# A nanobody against a HicB family antitoxin

The target was a type II toxin-antitoxin system HicB family antitoxin from Microcystis.

Target sequence: MNPTTDDFNGFSINIFQDEERDWIAYLVEMPSVSAFADSPQTALNQLILAWEGVKESYRQHGEEIPHLAMTKN

Starting nanobody, numbered sequentially along its chain: EVQLVESGGGVVQPGGSLRLSCAASGFTLRYHQLYWYRQAAGIERELIASIDVNGKADYVDSVKGRFTISRDNSENTMYLQMNSLRAEDTGLYYCATVVLIGNQPRKVWGQGTLVTVSS

Predicted complex (target, then binder):
């Protein structure tokens, strides 16, 4: 079970440095939500902006904002 | 093939204006946060502006009030309107985004378009 933050509706965040020494941040279970920067903090800040934009796009189309579903009994 | 291509660079006097374009092919810009970077000779490239999927823009202080980033999803193109240009704006301007290649997020850069601000 991956740790997540409430700001990302249960999705897990990964941040890594690529071969050009830039930092890529993305949602593991929804990796089309992603960003990059020259530092890990800036990459995370850009990921937050990307996620806010995706949420707004779903709202504008009348769709439920994605969240990571947990299996229930 | 995933590609970004910049255009619109040129030589302009201080105080002048240019409009840069960034055309995408092989994917749709609709769902991507987009970036403009610039690189002057001998310096690392720097982020100058970003725009989210809904058109909300963010800028570094050195360009605020002078540059405007925008997107046109129907043309699959991003723009940078540059006004009140200064000598220090001279450099190679790149657009960039992140695209999934083989389920891995990877950066995509254009080849760059040169902006020269000189008397």
């Amino acid at each position: 079970m991956n740790p997540t933050t409430d700001d990302f509706n249960g999705f897990s965040i990964n941040i890594f440095q690529d071969e050009e020494r830039d930092w890529i941040a993305y949602l593991v279970e929804m990796p089309s939500v992603s960003a990059f920067a020259d530092s890990p903090q800036t990459a995370l800040n850009q990921l937050i902006l990307a996620w806010e934009g995706v949420k707004e796009s779903y709202r504008q189309h009348g769709e439920e904002i994605p969240h990571l579903a947990m299996t229930k009994n | 093939e995933v590609q970004l291509v910049e255009s619109g660079g040129g030589v302009v006097q201080p105080g002048g204006s240019l409009r840069l374009s960034c055309a995408a092919s092989g994917f749709t810009l609709r769902y991507h946060q987009l970036y403009w970077y610039r690189q002057a000779a001998g310096i690392e490239r720097e982020l100058i502006a970003s725009i989210d999927v809904n058109g909300k823009a963010d800028y570094v202080d050195s360009v605020k009030g002078r540059f405007t980033i925008s997107r046109d999803n129907s043309e699959n193109t991003m723009y940078l309107q540059m006004n009140s240009l200064r000598a220090e704006d001279t450099g190679l301007y790149y657009c960039a985004t992140v695209v999934l290649i083989g389920n891995q997020p990877r950066k995509v850069w254009g080849q760059g378009t040169l902006v020269t601000v000189s008397s």

Every structure and binding effect described here was predicted by computation rather than measured.

## The helical face and the acidic patch

The first trial made the edit D52->Y in the binder's CDR2, where the aspartate had only grazed target L49 and G53. The change was computed to be favorable, and this design became the reference. Y52 packed against target L49 and hydrogen-bonded to Q46, suggesting that a larger, uncharged side chain suited this helix. Elsewhere, binder H32 gained contact with target S32, while binder Q33 and N54 lost hydrogen bonds to the helix backbone.

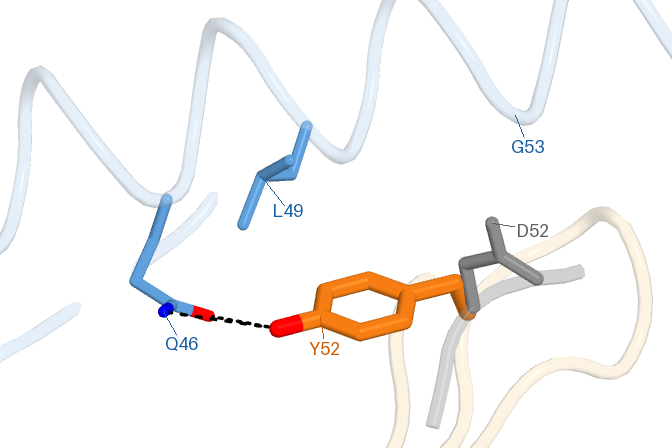
D52->Y near target Q46, L49 and G53, with the old side chain gray, the new one orange and target residues blue. Dashes in these pictures mark polar contacts in a single prediction; the text goes by what most predictions agree on, which may be fewer bonds.

K107->Y replaced a CDR3 lysine that formed salt bridges with target D18, E20 and D22 and lay against F36. It was computed to be strongly unfavorable. No reliable binding pose emerged, probably because a neutral ring could not complement the clustered negative charges.

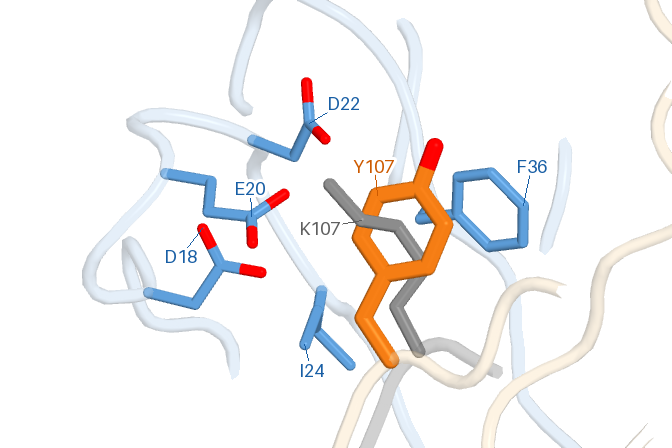
K107->Y with target D18, E20, D22, I24 and F36.

## The strands and their margins

In CDR1, H32->N exchanged a histidine that rested on target S32. The edit was computed to be neutral, so the reference stood. Asparagine kept no stable contact, which suggested that this packing contributed little.

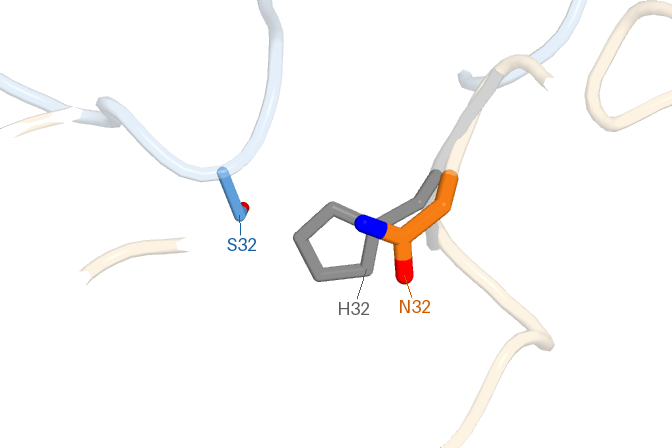
H32->N beside target S32.

Q104->E put a negative charge on a CDR3 residue that had just brushed target F16. Predicted binding was essentially unchanged. The glutamate made no lasting contact, consistent with a peripheral position, though binder P105 picked up packing against target I24.

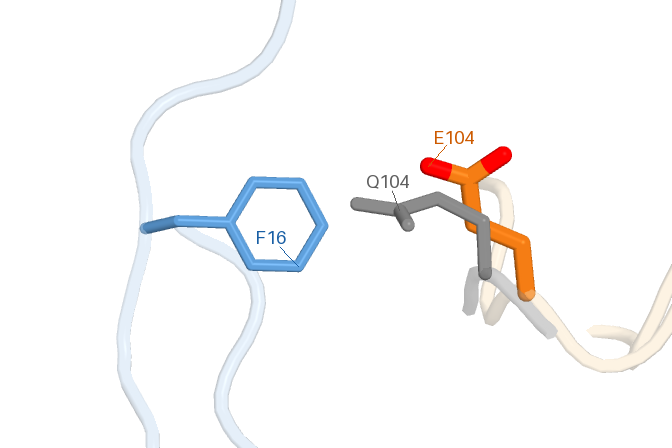
Q104->E beside target F16.

Y35->W and V98->W were tried together. In CDR1, Y35 had packed against target F36 and hydrogen-bonded to its backbone, while V98 in CDR3 had touched target S34 and F36. The pair was computed to be strongly unfavorable, and the binder could not be placed with confidence. Tryptophan may have crowded the space around F36, but neither edit could be blamed individually.

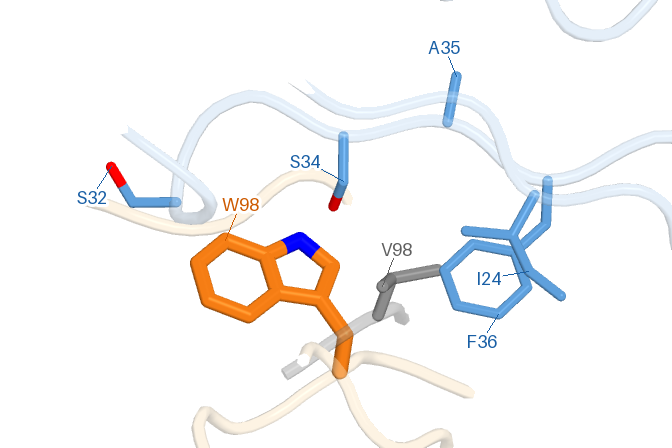
V98->W with target I24, S32, S34, A35 and F36.

Q33->T shortened a CDR1 residue that hydrogen-bonded to target Q46. Computed to be favorable, it joined Y52 in the reference. Threonine only skimmed target S34 and A50; binder K107 gained packing against target I24, and binder W109 lost a hydrogen bond to target E20. A compact side chain may have let the surfaces settle together, although its own contacts did not explain the gain.

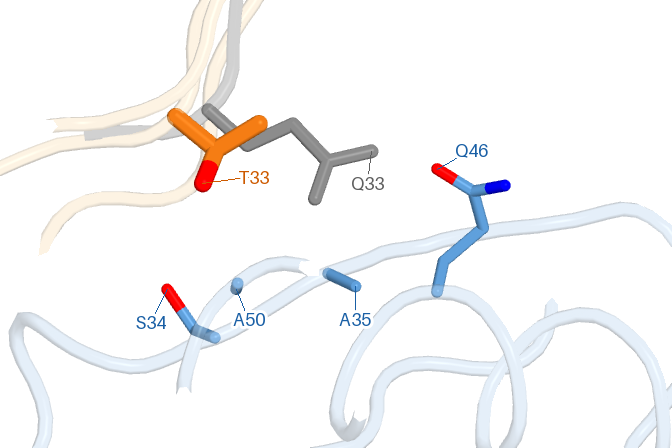
Q33->T with target S34, A35, Q46 and A50.

## CDR3 against the sheet

R106->N removed a binder arginine that formed a salt bridge with target E19. The result was computed to be strongly unfavorable. Asparagine made only glancing contact with target I24, and the loss of charge pairing beside the acidic patch was the likely cause.

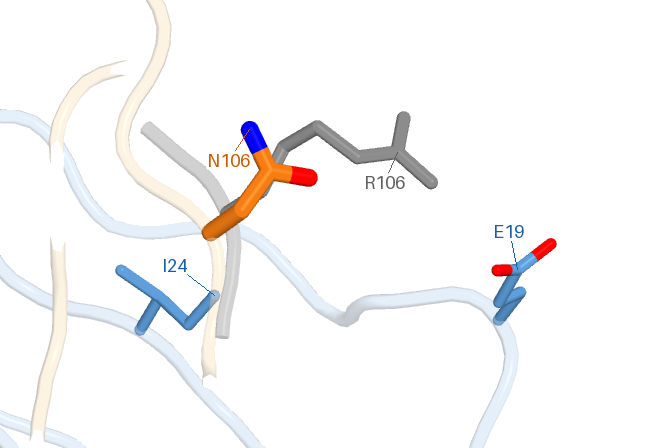
R106->N with target E19 and I24.

Binder T97, in marginal contact with target F36, was enlarged by T97->L. The computed effect was neutral, and the edit was not kept. Leucine remained just as marginal, apparently adding no useful surface, while packing against target I24 passed from binder K107 to V98.

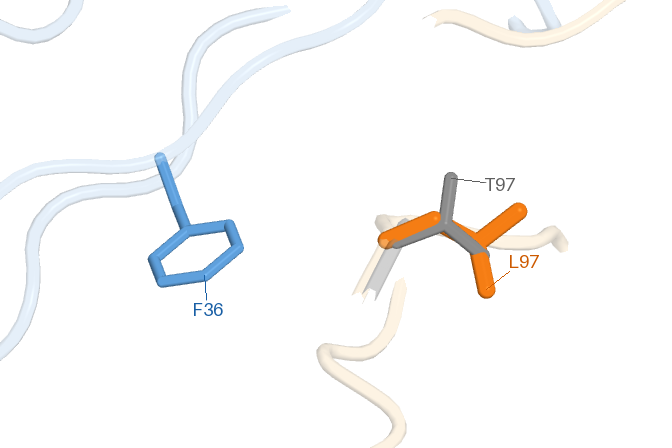
T97->L beside target F36.

P105->W replaced a binder proline that lay against target Y26. This was computed to be unfavorable, even though tryptophan spread across target F16, I24, Y26, P31 and S34. Binder K107 lost its contact with I24, so the bulky ring may have gained surface at its neighbor's expense.

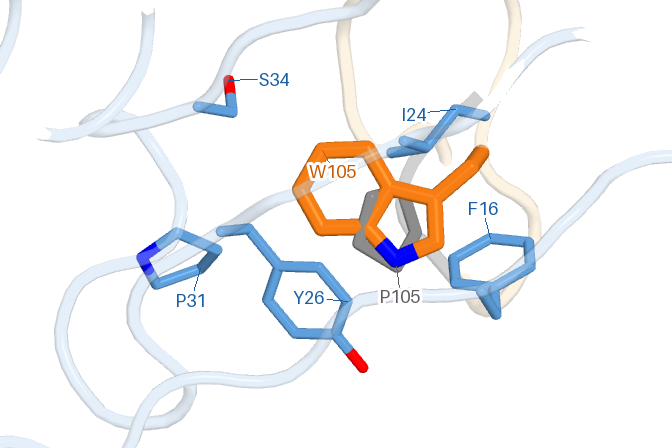
P105->W with target F16, I24, Y26, P31 and S34.

## The helix and the adjoining strand

Y52->R exchanged the CDR2 tyrosine resting on target L49 and was computed to be unfavorable. Arginine still reached L49, but a flexible, charged chain was probably a poorer partner for that nonpolar side chain.

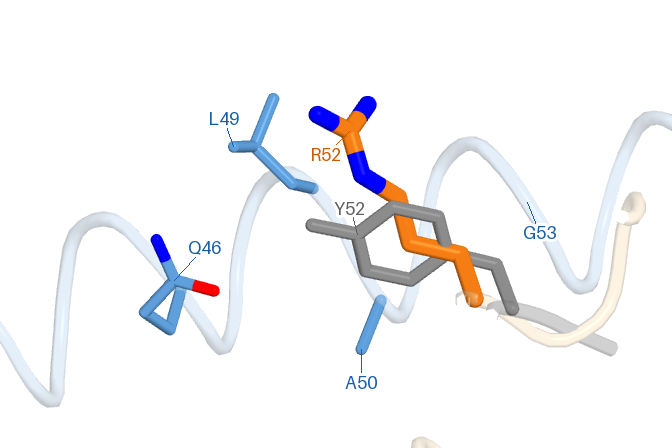
Y52->R with target Q46, L49, A50 and G53.

Nearby, N54->T altered a binder asparagine that packed against target G53, E56 and S57. The edit was computed to be unfavorable. Threonine kept G53 and E56 but lost S57, and binder H32 left target S32. New hydrogen bonds from binder R30 to target H61 and binder W109 to target E20 did not compensate. Branching close to the backbone may have strained the CDR2 loop.

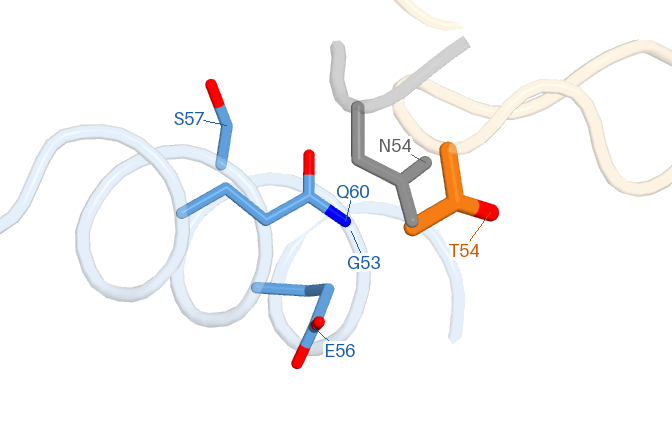
N54->T with target G53, E56, S57 and Q60.

The next trial combined T33->S with V98->N. Binder T33 had lightly touched target S34 and A50, whereas V98 had packed against S34 and F36. Together the edits were computed to be strongly unfavorable, leaving no dependable model of the complex. A polar amide against the F36 ring was a plausible cause, although the serine's share could not be separated.

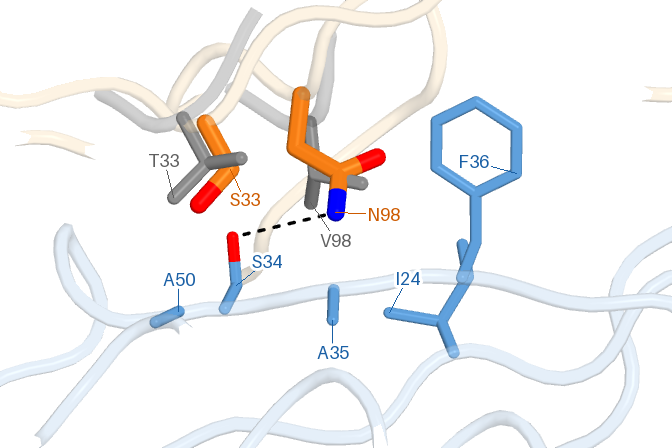
V98->N and T33->S with target I24, S34, A35, F36 and A50.

Y52->I substituted an aliphatic side chain for the binder ring on target L49. It was computed to be neutral, and tyrosine stayed. Isoleucine only grazed target L49, A50 and G53, but binder Y31 now packed against target M30, S32 and V33. That gain may have offset the looser fit, along with contacts lost between binder N54 and target E56 and between binder K107 and target I24.

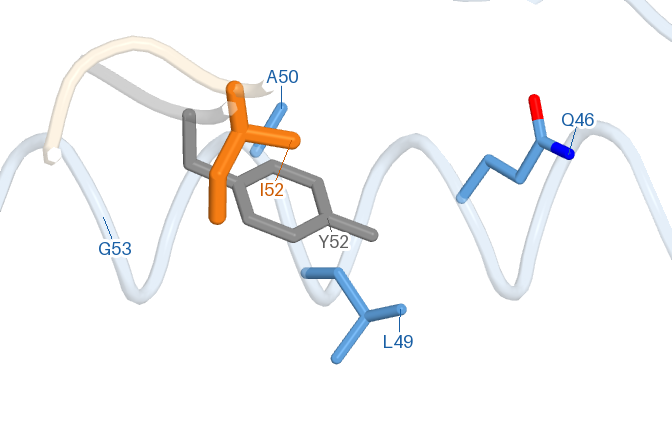
Y52->I with target Q46, L49, A50 and G53.

Y31->N changed a CDR1 tyrosine that, in the reference, scarcely reached target S32. Predicted binding stayed about the same. Asparagine touched S32 just as faintly, suggesting that the ring was dispensable in this setting.

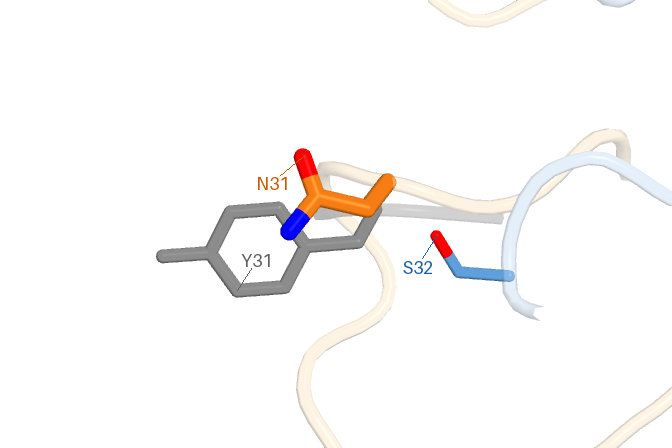
Y31->N beside target S32.

Y52->F removed only the hydroxyl from the binder tyrosine on target L49. Its removal was computed to be unfavorable, although the ring still packed there. The contacts did not explain this, and because isoleucine had been tolerated, a hydroxyl could not be a strict requirement.

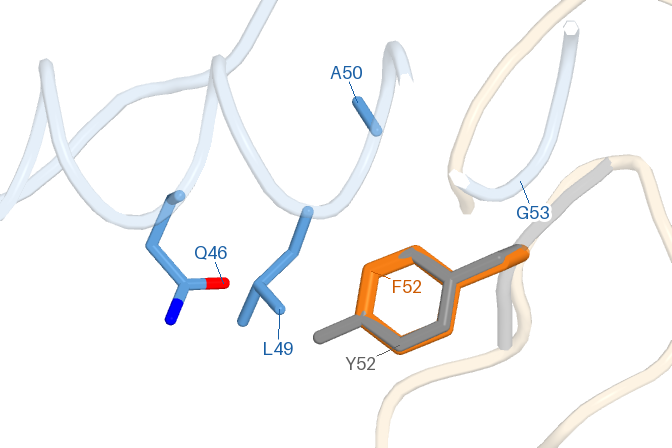
Y52->F with target Q46, L49, A50 and G53.

N54->G took away the CDR2 side chain lying along target G53, E56 and S57. The outcome was computed to be neutral, and the reference kept asparagine. The glycine backbone hydrogen-bonded to target Q60 and to the backbone of G53. These bonds may have replaced the lost packing, with glycine permitting a loop shape that threonine resisted.

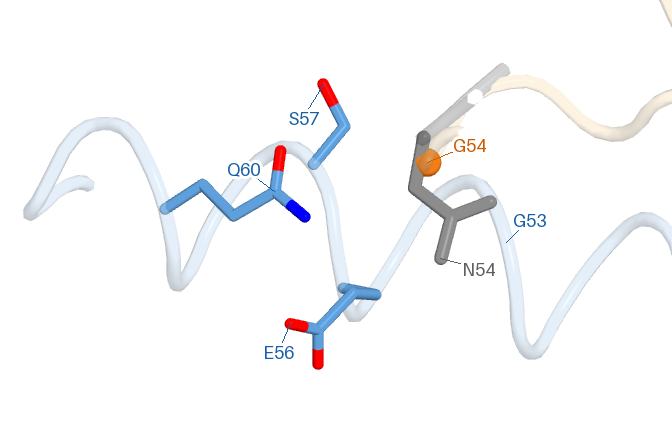
N54->G with target G53, E56, S57 and Q60.

## The aromatic patch and the rim

G55->D in CDR2 was paired with P105->M in CDR3. The glycine had no persistent target contact, and the proline rested on target Y26. The combination was computed to be favorable, and both edits entered the reference. D55 also lacked a stable contact, whereas M105 packed against target F16, Y26 and P31 as binder L100 released P31. Flexible methionine may have fitted this patch better than rigid tryptophan had, but the gain could not be assigned to either edit alone.

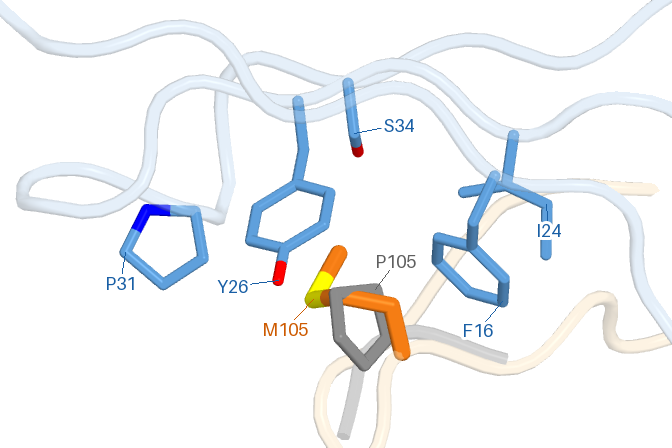
P105->M with target F16, I24, Y26, P31 and S34.

M105->Y and K107->S then changed the binder methionine on target F16, Y26 and P31, together with the lysine that paired with target D18, E20 and D22 and touched I24 and F36. This trial was computed to be strongly unfavorable, and the bound arrangement became uncertain. Losing the positive charge was a likely cause, as with K107->Y, though a ring at 105 may have added to the cost.

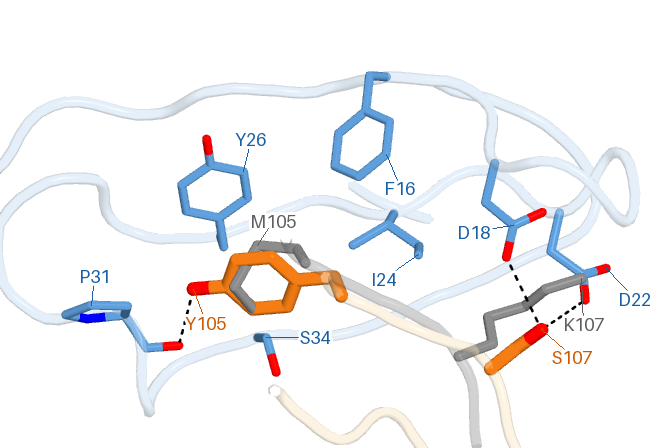
M105->Y and K107->S with target F16, D18, D22, I24, Y26, P31 and S34.

Y31->T and D58->V altered binder residues in faint contact with target S32 and L49, respectively. The pair was computed to be neutral and was not retained. T31 still brushed S32, and V58 held no stable contact, consistent with positions on the rim. Binder Y52 gained a hydrogen bond to target Q46 and packing against A50, without net predicted benefit.

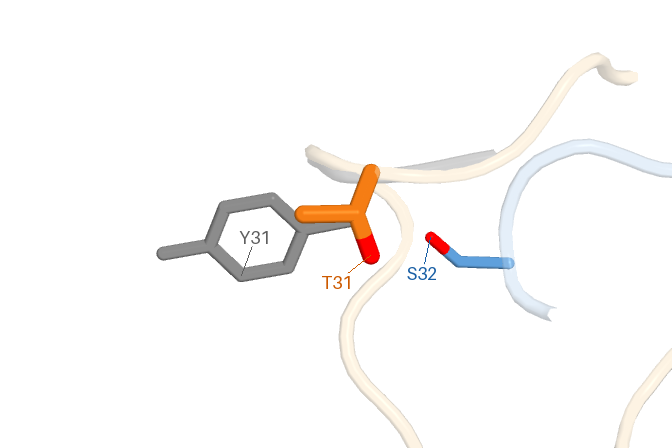
Y31->T beside target S32.

## The interface as a whole

The best design carried D52->Y, Q33->T, G55->D and P105->M. It was computed to be far more favorable than the starting nanobody, and its interface was predicted with confidence.

Final sequence: EVQLVESGGGVVQPGGSLRLSCAASGFTLRYHTLYWYRQAAGIERELIASIYVNDKADYVDSVKGRFTISRDNSENTMYLQMNSLRAEDTGLYYCATVVLIGNQMRKVWGQGTLVTVSS

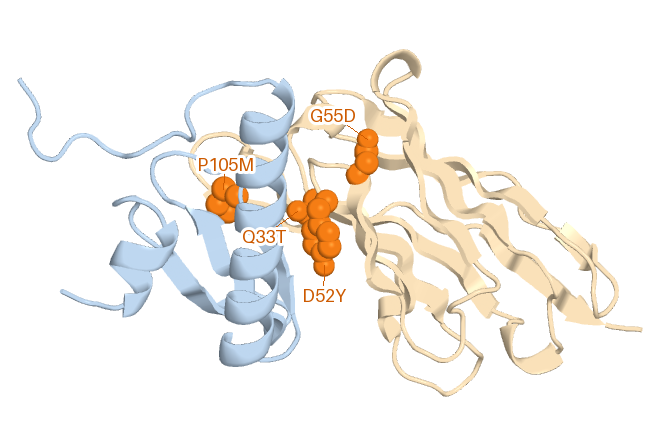
The final complex, with the target pale blue, the binder pale orange and side chains that differ from the start as orange spheres.

The predictions favored a binder that surrounded target F36 with Y35, Y37, A96, V98 and W109, and met the acidic stretch from D18 to D22 with positive charges at 106 and 107. Around this core they favored compact threonine at 33, tyrosine at 52 against target L49 (with isoleucine comparable), and asparagine or glycine at 54. Flexible, nonpolar methionine at 105, tested only alongside D55, was favored over the target's F16 and Y26. Binder positions 31, 32, 58, 97 and 104 tolerated the edits tried.

The predictions weighed most heavily against removing either positive charge, and against paired edits that put tryptophans at 35 and 98 or serine at 33 with asparagine at 98. They also disfavored arginine or phenylalanine at 52, threonine at 54 and, despite its broad reach, tryptophan at 105.